# Substitutions in an antibody Fv against a clostridial cation transporter

The target was a cation transporter from Clostridia, possibly a single domain of it. Its site was largely helical, mixing hydrophobic side chains with glutamates, lysines and arginine.

Target sequence: MLKKIVISKLMKIKVAHSIPGRIRFKVSSLKDIPEEYMIYEKYLHQALKKLNGIESIDVNRVTGSILITYDIKKVYEEKILNWIEVIKEIGLRNLDLIEKYGESNTEYVVDTIEQQLDEAIKKLA

Starting Fv: VH: EVQLVQSGAEVKKPGSSVKVSCKASGGSFEESIISWVRQAPGQGLEWMGGIFVGIDYTNYAQKFQGRVTITADESTSTAYMELSSLRSEDTAVYYCARDRWFSRDVPPSWGQGTLVTVSS VL: NFMLTQPHSVSESPGKTVTISCTRSSGDIEDYNLYWYQQRPGSAPTTVIYRYNKRPSGVPDRFSGSIDSSSNSASLTISGLKTEDEADYYCQSNGISLADKVFGGGTKLTVL

Structure prediction before any mutation:
Amino acid sequence: MLKKIVISKLMKIKVAHSIPGRIRFKVSSLKDIPEEYMIYEKYLHQALKKLNGIESIDVNRVTGSILITYDIKKVYEEKILNWIEVIKEIGLRNLDLIEKYGESNTEYVVDTIEQQLDEAIKKLA
Amino acid sequence: EVQLVQSGAEVKKPGSSVKVSCKASGGSFEESIISWVRQAPGQGLEWMGGIFVGIDYTNYAQKFQGRVTITADESTSTAYMELSSLRSEDTAVYYCARDRWFSRDVPPSWGQGTLVTVSS
Amino acid sequence: NFMLTQPHSVSESPGKTVTISCTRSSGDIEDYNLYWYQQRPGSAPTTVIYRYNKRPSGVPDRFSGSIDSSSNSASLTISGLKTEDEADYYCQSNGISLADKVFGGGTKLTVL
């Protein structure tokens, strides 16, 4: 069971390096995620890609880094950073759901969060 | 530079409601967090709640939960705070403040304040 | 669920340096944004420091901000004090959500 303390540490995301088309984030707690939650990596990709212009996401749990590449003709750095803040806020609003069902009913958690992400991206478009 | 202009002072009776507006000029309003902060006479700053404008998500301080409603109208770049069931201890200056969701080089801005006096 | 603790008052002479502290009760101070506001009597607050140590345009460089992870505190330092610096100073930080704000109790700066 993923505790709220671990989830709050995952919300600590820092820009380590940024140039046009590439942003690298440091998430030092990434290595501390229990193995039963590794399935959520693909849903992170899906969440990020809802923002038009995101091209690739590379998650490295050993180094605690996430590399995002994007099409500079479609999106800019500040918009990506804002979308990440929206994803974090939606995660925070669903902490009880994630804590209760994150292992036992992953599909329910994902479907619930995905609906909220879809509503949010429409408002931002 | 963002400017926040608030509605004028109000005198209210206990048990009534007040709705204070905060009009933003400049910048991208939809990427704002608008916070409402009050200051009773001689007291410090007290956070009441805030709104992520573009996604219409609100957070309220527990003390005000159930009495405060914060909204935003993107078409007029205006945020609102409504406080209901007013008591004499709600007499205060009410401020709005604006950050961007990710404010790299933009400091928070403050409105000029709105005095709300609750008296019988 | 945290508090920010500031001294109630500080005083110092013109030309000298003052430091106002702000201690966070839980959560590492460097993991959340931190701000300093100046409020003169009868006026709205204004931002003098944002994101720990950045100055808005128009704020003199004699205002500076810092954090100390070992004491879990932030400091506002004002050098070359002027009588116009006499005001109340508030620190503010966030919870995990950027919308959740907590203010320190405020520090009255007197310039003698």

All structures were computed, and each effect reflects a prediction about the interface rather than a measurement. H: and L: mark the antibody's heavy and light chains, each numbered sequentially; target residues have no prefix. The template is the best design at each stage.

## Round 1: H:Tyr57→Thr

H:Tyr57, in CDR-H2, lay against Glu89, Ile90 and Arg93. With threonine introduced, predicted affinity held steady, and the starting template stayed. The pose shifted and threonine hydrogen-bonded to Arg93, perhaps offsetting the lost ring.

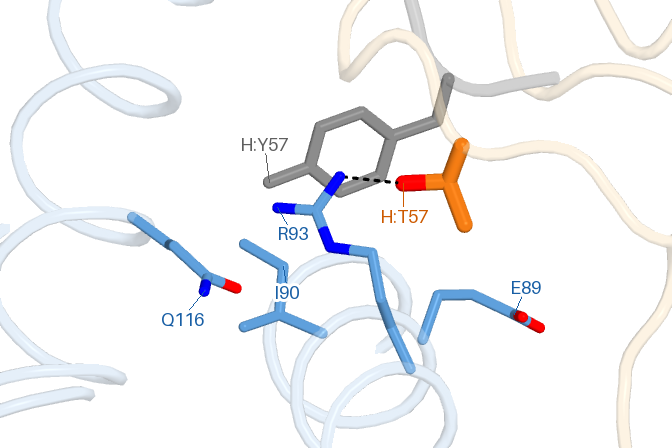
H:Tyr57→Thr, with the old side chain gray, the new one orange, and target residues including Glu89, Ile90 and Arg93 blue. The close-ups each come from a single predicted structure, whose polar contacts are dashed; the text goes by what most predictions agree on, which may be fewer bonds.

## Round 2: H:Gly54→Ile, H:Trp101→Leu

H:Gly54 only grazed Lys123, while H:Trp101 in CDR-H3 covered Asn82, Val86 and Leu124. The variant was predicted to bind far more tightly and became the template.

In a shifted pose, isoleucine packed against Val86, Lys123 and Leu124, leucine rested on Glu85, and neighbouring H:Ile55 moved onto Glu89 and Ile90. CDR-H2 probably covered this hydrophobic patch better, though neither substitution was tested alone.

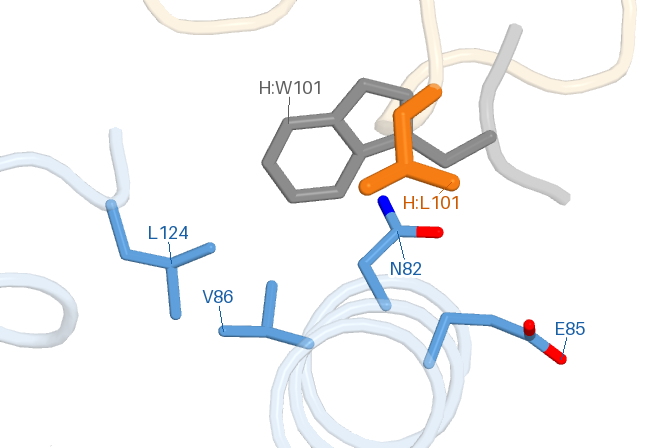
H:Trp101→Leu beside Asn82, Glu85, Val86 and Leu124.

## Round 3: H:Phe102→Leu, L:Asp31→Lys, L:Leu98→Phe

H:Phe102 contacted Asn82, L:Asp31 in CDR-L1 formed a salt bridge with Lys12, and the L:Leu98 backbone in CDR-L3 hydrogen-bonded to Glu89. In predicted binding, this was a large step backward. No reliable pose emerged, although repulsion between the new lysine and Lys12 was plausible.

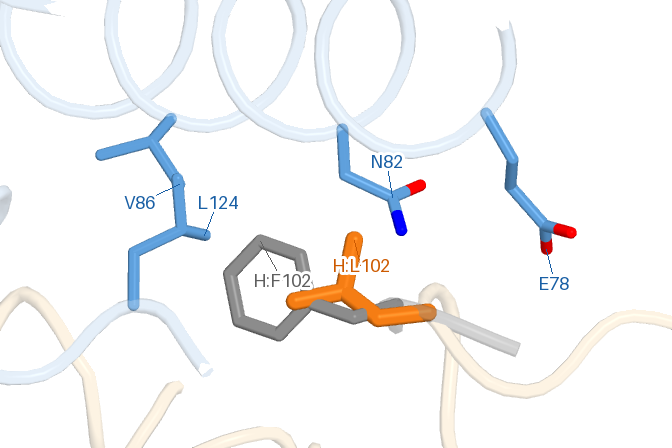
H:Phe102→Leu overlaid on the template's pose, near Glu78 and Asn82.

## Round 4: H:Ile55→Lys

H:Ile55 sat against Glu89 and Ile90, its backbone bonded to Arg93. Lysine produced much looser predicted binding than the template. The variant could not be placed confidently; this position likely needed a nonpolar side chain despite the nearby glutamate.

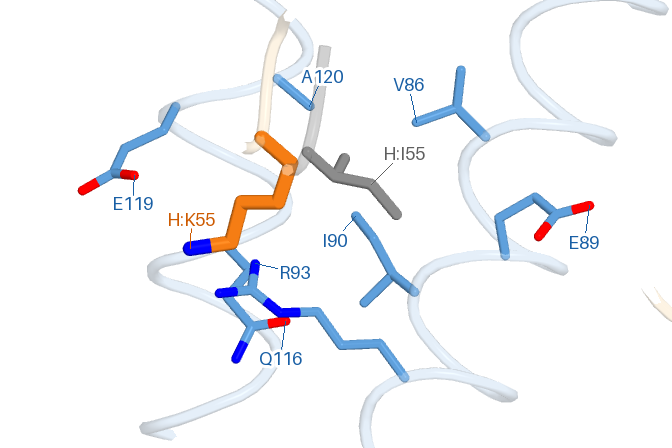
H:Ile55→Lys overlaid on the template's pose, near Glu89, Ile90 and Arg93.

## Round 5: H:Ile54→Met, L:Asp31→Lys

H:Ile54 lay among Val86, Lys123 and Leu124, and L:Asp31 paired with Lys12. The computed effect was a large reduction in binding. The antibody shifted and neither new residue held a stable contact, suggesting disrupted packing, charge pairing or both.

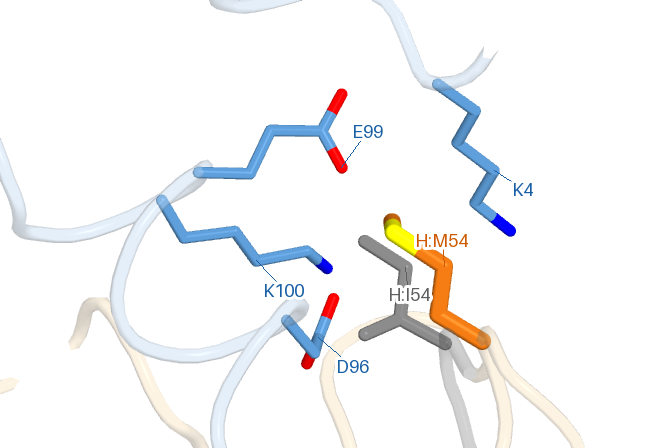
H:Ile54→Met with the template overlaid on the new pose, near Lys4, Asp96, Glu99 and Lys100.

## Round 6: H:Ile54→Val, L:Asp31→Glu, L:Leu98→Asp

The original residues engaged the Val86 patch, Lys12 and Glu89, respectively. Judged against the template, the substitutions conferred diminished predicted binding. Glutamate kept the Lys12 bridge, but valine traded Val86 for Ala120, and aspartate sat near Glu85 and Glu89. Altered packing or repulsion between acids could explain the loss.

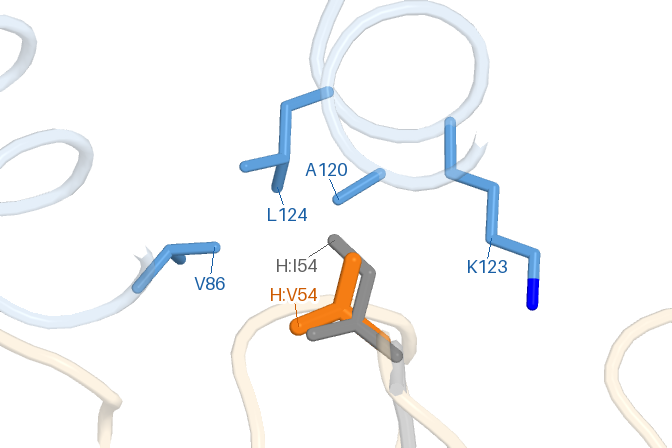
H:Ile54→Val among Val86, Ala120, Lys123 and Leu124.

## Round 7: H:Asp56→Gln, L:Ile96→Leu

H:Asp56 brushed Arg93, while L:Ile96 contacted Ser8, Met11 and Leu92. With both replaced, modelled affinity stayed about level, and the template was kept. Glutamine made no lasting contact and leucine retained Ser8 and Leu92, consistent with one peripheral and one conservative change.

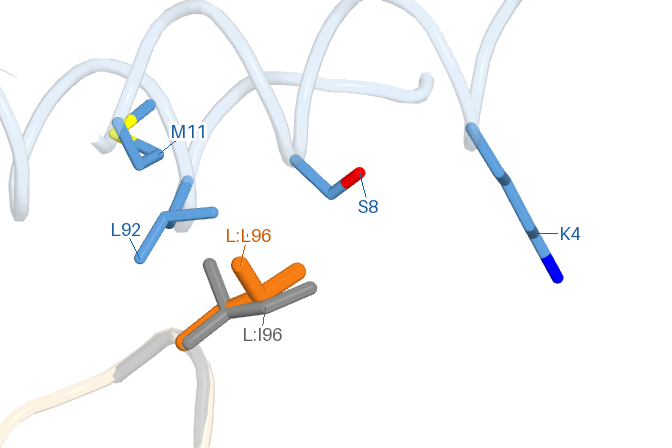
L:Ile96→Leu beside Ser8, Met11 and Leu92.

## Round 8: H:Glu31→Ile, H:Tyr57→Thr, L:Ile96→Val

H:Glu31 in CDR-H1 skimmed Ala125, H:Tyr57 now leaned on Leu92 and Arg93, and L:Ile96 met Ser8, Met11 and Leu92. The variant was predicted to bind more tightly, and all three substitutions entered the template.

Isoleucine lightly touched Asn82 and Leu124, threonine hydrogen-bonded to Arg93, and valine packed against Ile7 and Leu92. H:Ile55 also gained packing with Arg93. A closer fit there may have helped, though threonine alone had been neutral in the starting design.

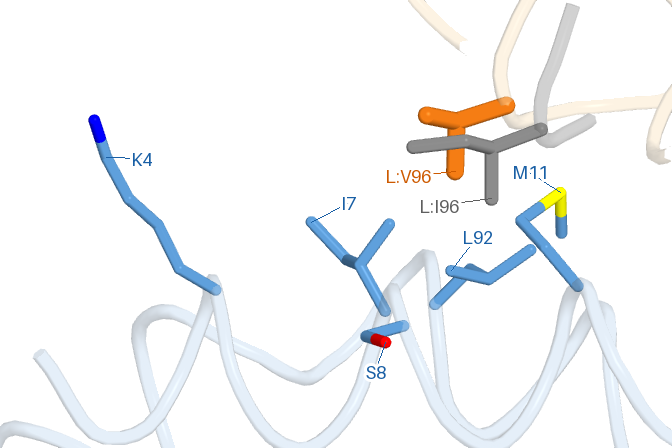
L:Ile96→Val beside Ile7, Ser8, Met11 and Leu92.

## Round 9: H:Ile54→Leu, H:Asp56→Gln, H:Leu101→Lys

H:Ile54 occupied the Val86 patch, H:Asp56 hardly reached Arg93, and H:Leu101 contacted Asn82 and Glu85. For predicted binding, this was a major setback. Leucine missed Leu124, lysine touched Glu85 without a salt bridge, and H:Thr57 lost its Arg93 bond. Since glutamine had been tolerated earlier, the other substitutions were likelier causes.

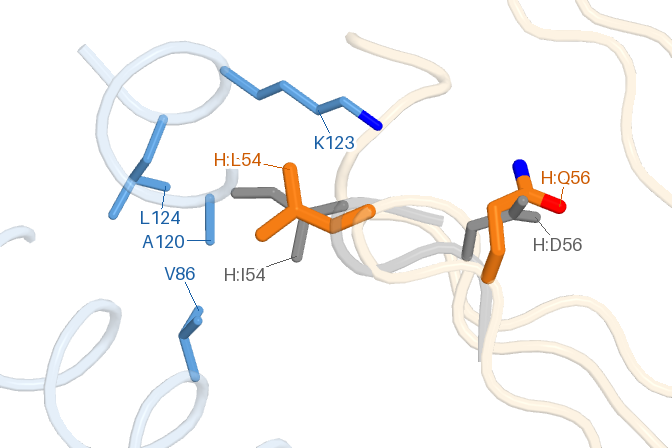
H:Ile54→Leu and H:Asp56→Gln, with Val86, Lys123 and Leu124.

## Round 10: H:Glu30→Leu, H:Ile54→Asp

H:Glu30 grazed Lys123, at the edge of the patch held by H:Ile54. The pair produced far looser computed binding. There was no dependable pose to inspect, but a carboxylate against Val86 and Leu124 would probably be costly to desolvate.

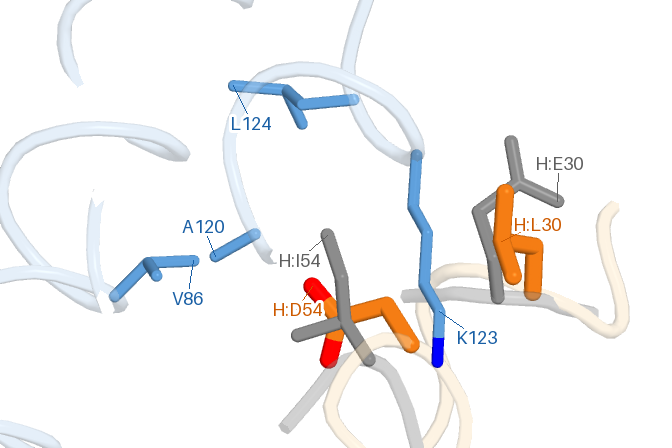
H:Ile54→Asp and H:Glu30→Leu overlaid on the template's pose, with Val86, Lys123 and Leu124.

## Round 11: H:Ile54→Lys, H:Phe102→Tyr

H:Ile54 spanned Val86, Lys123 and Leu124; H:Phe102 lay on Leu81, its backbone bonded to Asn82. The predicted effect on binding was a steep reduction. Lysine retained only Lys123, and tyrosine lay against Glu78 and Asn82, so both seemed to sacrifice hydrophobic contact. The bridge from L:Asp28 to Lys12 also disappeared.

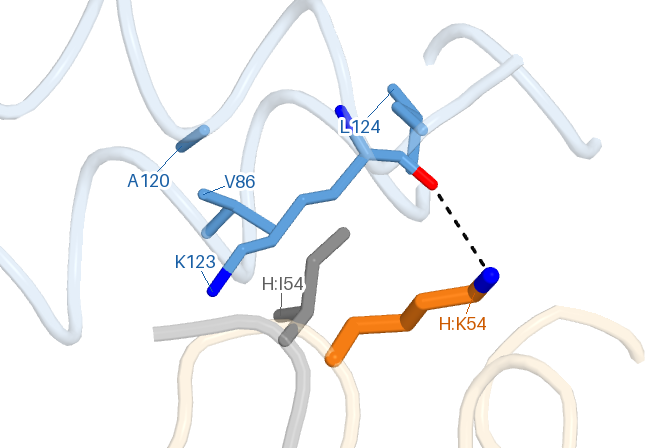
H:Ile54→Lys near Val86, Lys123 and Leu124.

## Round 12: H:Phe52→Leu

H:Phe52 in CDR-H2 rested against Glu89. Leucine conferred improved predicted binding and was carried into the template. It kept that contact, while H:Arg104 gained a salt bridge to Glu77. The smaller aliphatic side chain may have let the loops settle better, but its own contacts did not explain the gain.

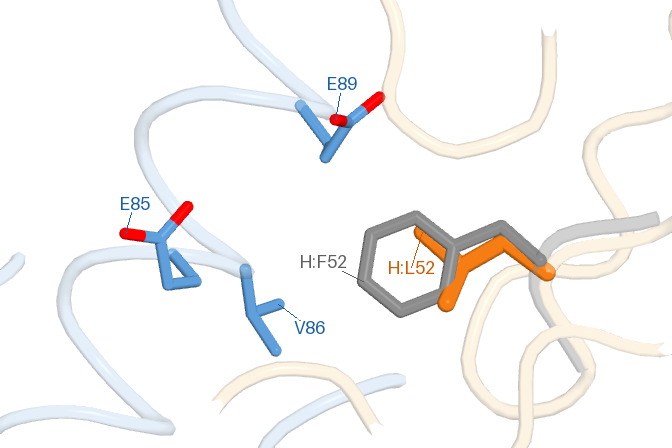
H:Phe52→Leu beside Glu85, Val86 and Glu89.

## Round 13: H:Glu30→Leu, H:Ile55→Val

H:Glu30 skirted Lys123 and Ala125, while H:Ile55 packed against Glu89, Ile90 and Arg93. With these substitutions, predicted affinity fell. Leucine reached Lys123, but valine packed only against Ile90, although its backbone still bonded to Arg93. Valine was probably too short to cover this surface.

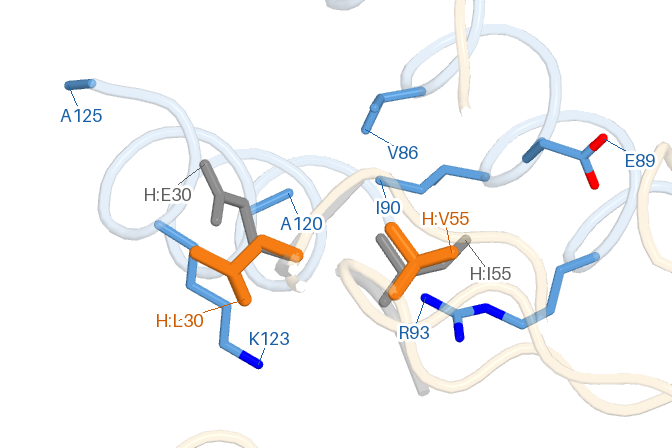
H:Ile55→Val and H:Glu30→Leu, with Glu89, Ile90, Arg93 and Lys123.

## Round 14: H:Ile54→Trp, H:Arg104→Tyr, L:Leu98→Lys

The outgoing residues held the Val86 patch, Glu77 and Glu89, respectively. The variant was expected to bind far less tightly than the template. Tryptophan made only glancing contacts and tyrosine no steady ones. Lysine gained a bridge to Glu85, apparently too little to offset the lost packing and Glu77 bridge.

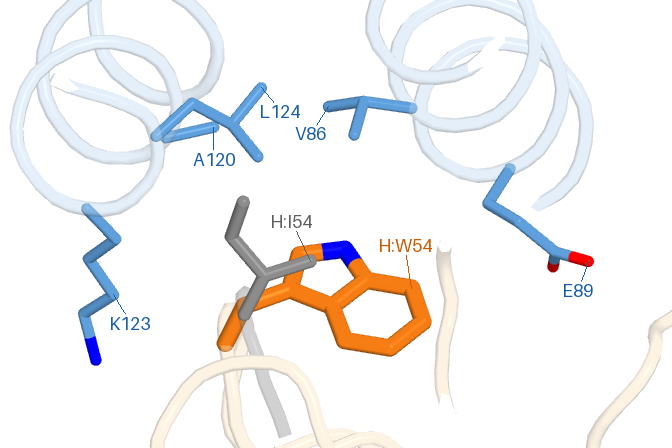
H:Ile54→Trp near Val86, Glu89 and Lys123.

## Round 15: H:Leu101→Arg, L:Asp31→Glu

H:Leu101 lay on Glu85, while L:Asp31 now touched Met11 and bridged Lys12 and Lys14. Modelled binding took a large step backward. Arginine scarcely reached Asn82 and Glu85, glutamate bridged only Lys14, and H:Arg104 and L:Asp28 lost their salt bridges. Either longer side chain might have disturbed the fit.

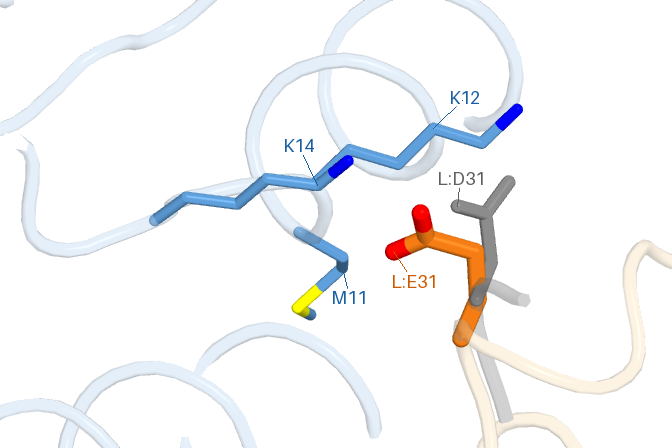
L:Asp31→Glu beside Met11, Lys12 and Lys14.

## Round 16: H:Phe102→His, L:Glu30→Trp, L:Leu98→His

H:Phe102 contacted Glu78, Leu81 and Asn82, L:Glu30 brushed Lys14, and L:Leu98 engaged Glu89. The substitutions produced roughly equivalent predicted binding, leaving the template unchanged. H:His102 kept Leu81 and Asn82, L:His98 kept Glu89 and hydrogen-bonded to Glu85, and tryptophan remained peripheral. Preserving the main contacts probably explained the tolerance.

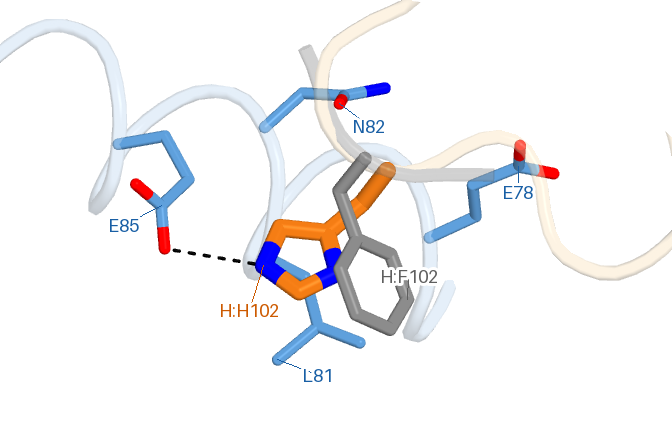
H:Phe102→His beside Glu78, Leu81 and Asn82.

## Round 17: H:Glu30→Arg, H:Leu101→Ala, L:Ser97→Asn

H:Glu30 lay at the rim by Lys123 and Ala125, H:Leu101 covered Glu85, and L:Ser97 hydrogen-bonded to Glu89. The computed effect was a severe reduction in binding. Without a trustworthy pose, the cause remained unresolved.

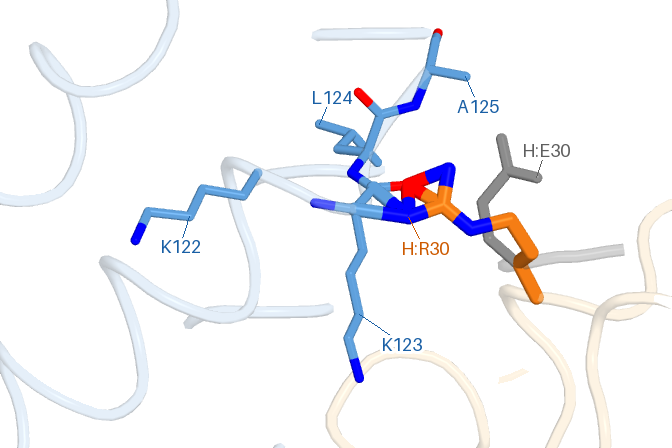
H:Glu30→Arg near Lys122, Lys123, Leu124 and Ala125.

## The final design and what the target wants

The best design was the round 12 template, predicted to bind far better than the start. It carried H:Glu31→Ile, H:Phe52→Leu, H:Gly54→Ile, H:Tyr57→Thr, H:Trp101→Leu and L:Ile96→Val.

Final Fv: VH: EVQLVQSGAEVKKPGSSVKVSCKASGGSFEISIISWVRQAPGQGLEWMGGILVIIDTTNYAQKFQGRVTITADESTSTAYMELSSLRSEDTAVYYCARDRLFSRDVPPSWGQGTLVTVSS VL: NFMLTQPHSVSESPGKTVTISCTRSSGDIEDYNLYWYQQRPGSAPTTVIYRYNKRPSGVPDRFSGSIDSSSNSASLTISGLKTEDEADYYCQSNGVSLADKVFGGGTKLTVL

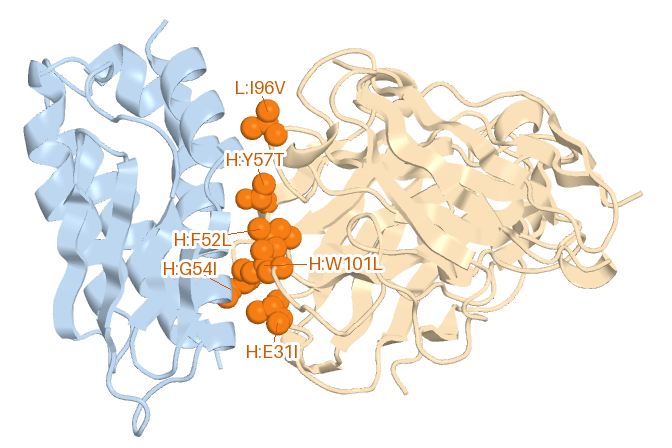
The final complex, with the target pale blue, the antibody pale orange, and side chains differing from the start as orange spheres.

The predictions favored an aliphatic CDR-H2: H:Leu52 against Glu89, H:Ile54 among Val86, Lys123 and Leu124, and H:Ile55 across Glu89, Ile90 and Arg93. Single substitutions supported leucine over phenylalanine at H:52 and isoleucine over lysine at H:55. Every variant replacing H:Ile54 fared worse, though each carried other changes.

Around that core, the favored design placed H:Leu101 on Glu85, an aromatic ring at H:102 on Leu81, and a small hydrophobe at L:96 on Leu92. Hydrogen bonds ran from H:Thr57 to Arg93 and from L:Ser97 to Glu89. Salt bridges joined H:Arg104 to Glu77, framework H:Glu74 to Lys123, and L:Asp28 and L:Asp31 to the basic Lys12–Lys14 patch.

The predictions argued most directly against lysine at H:55. On the weaker evidence of combined substitutions, they also disfavored charge or extra bulk at H:54, shortening H:55, basic or very small residues at H:101, and reversing or lengthening the acid at L:31.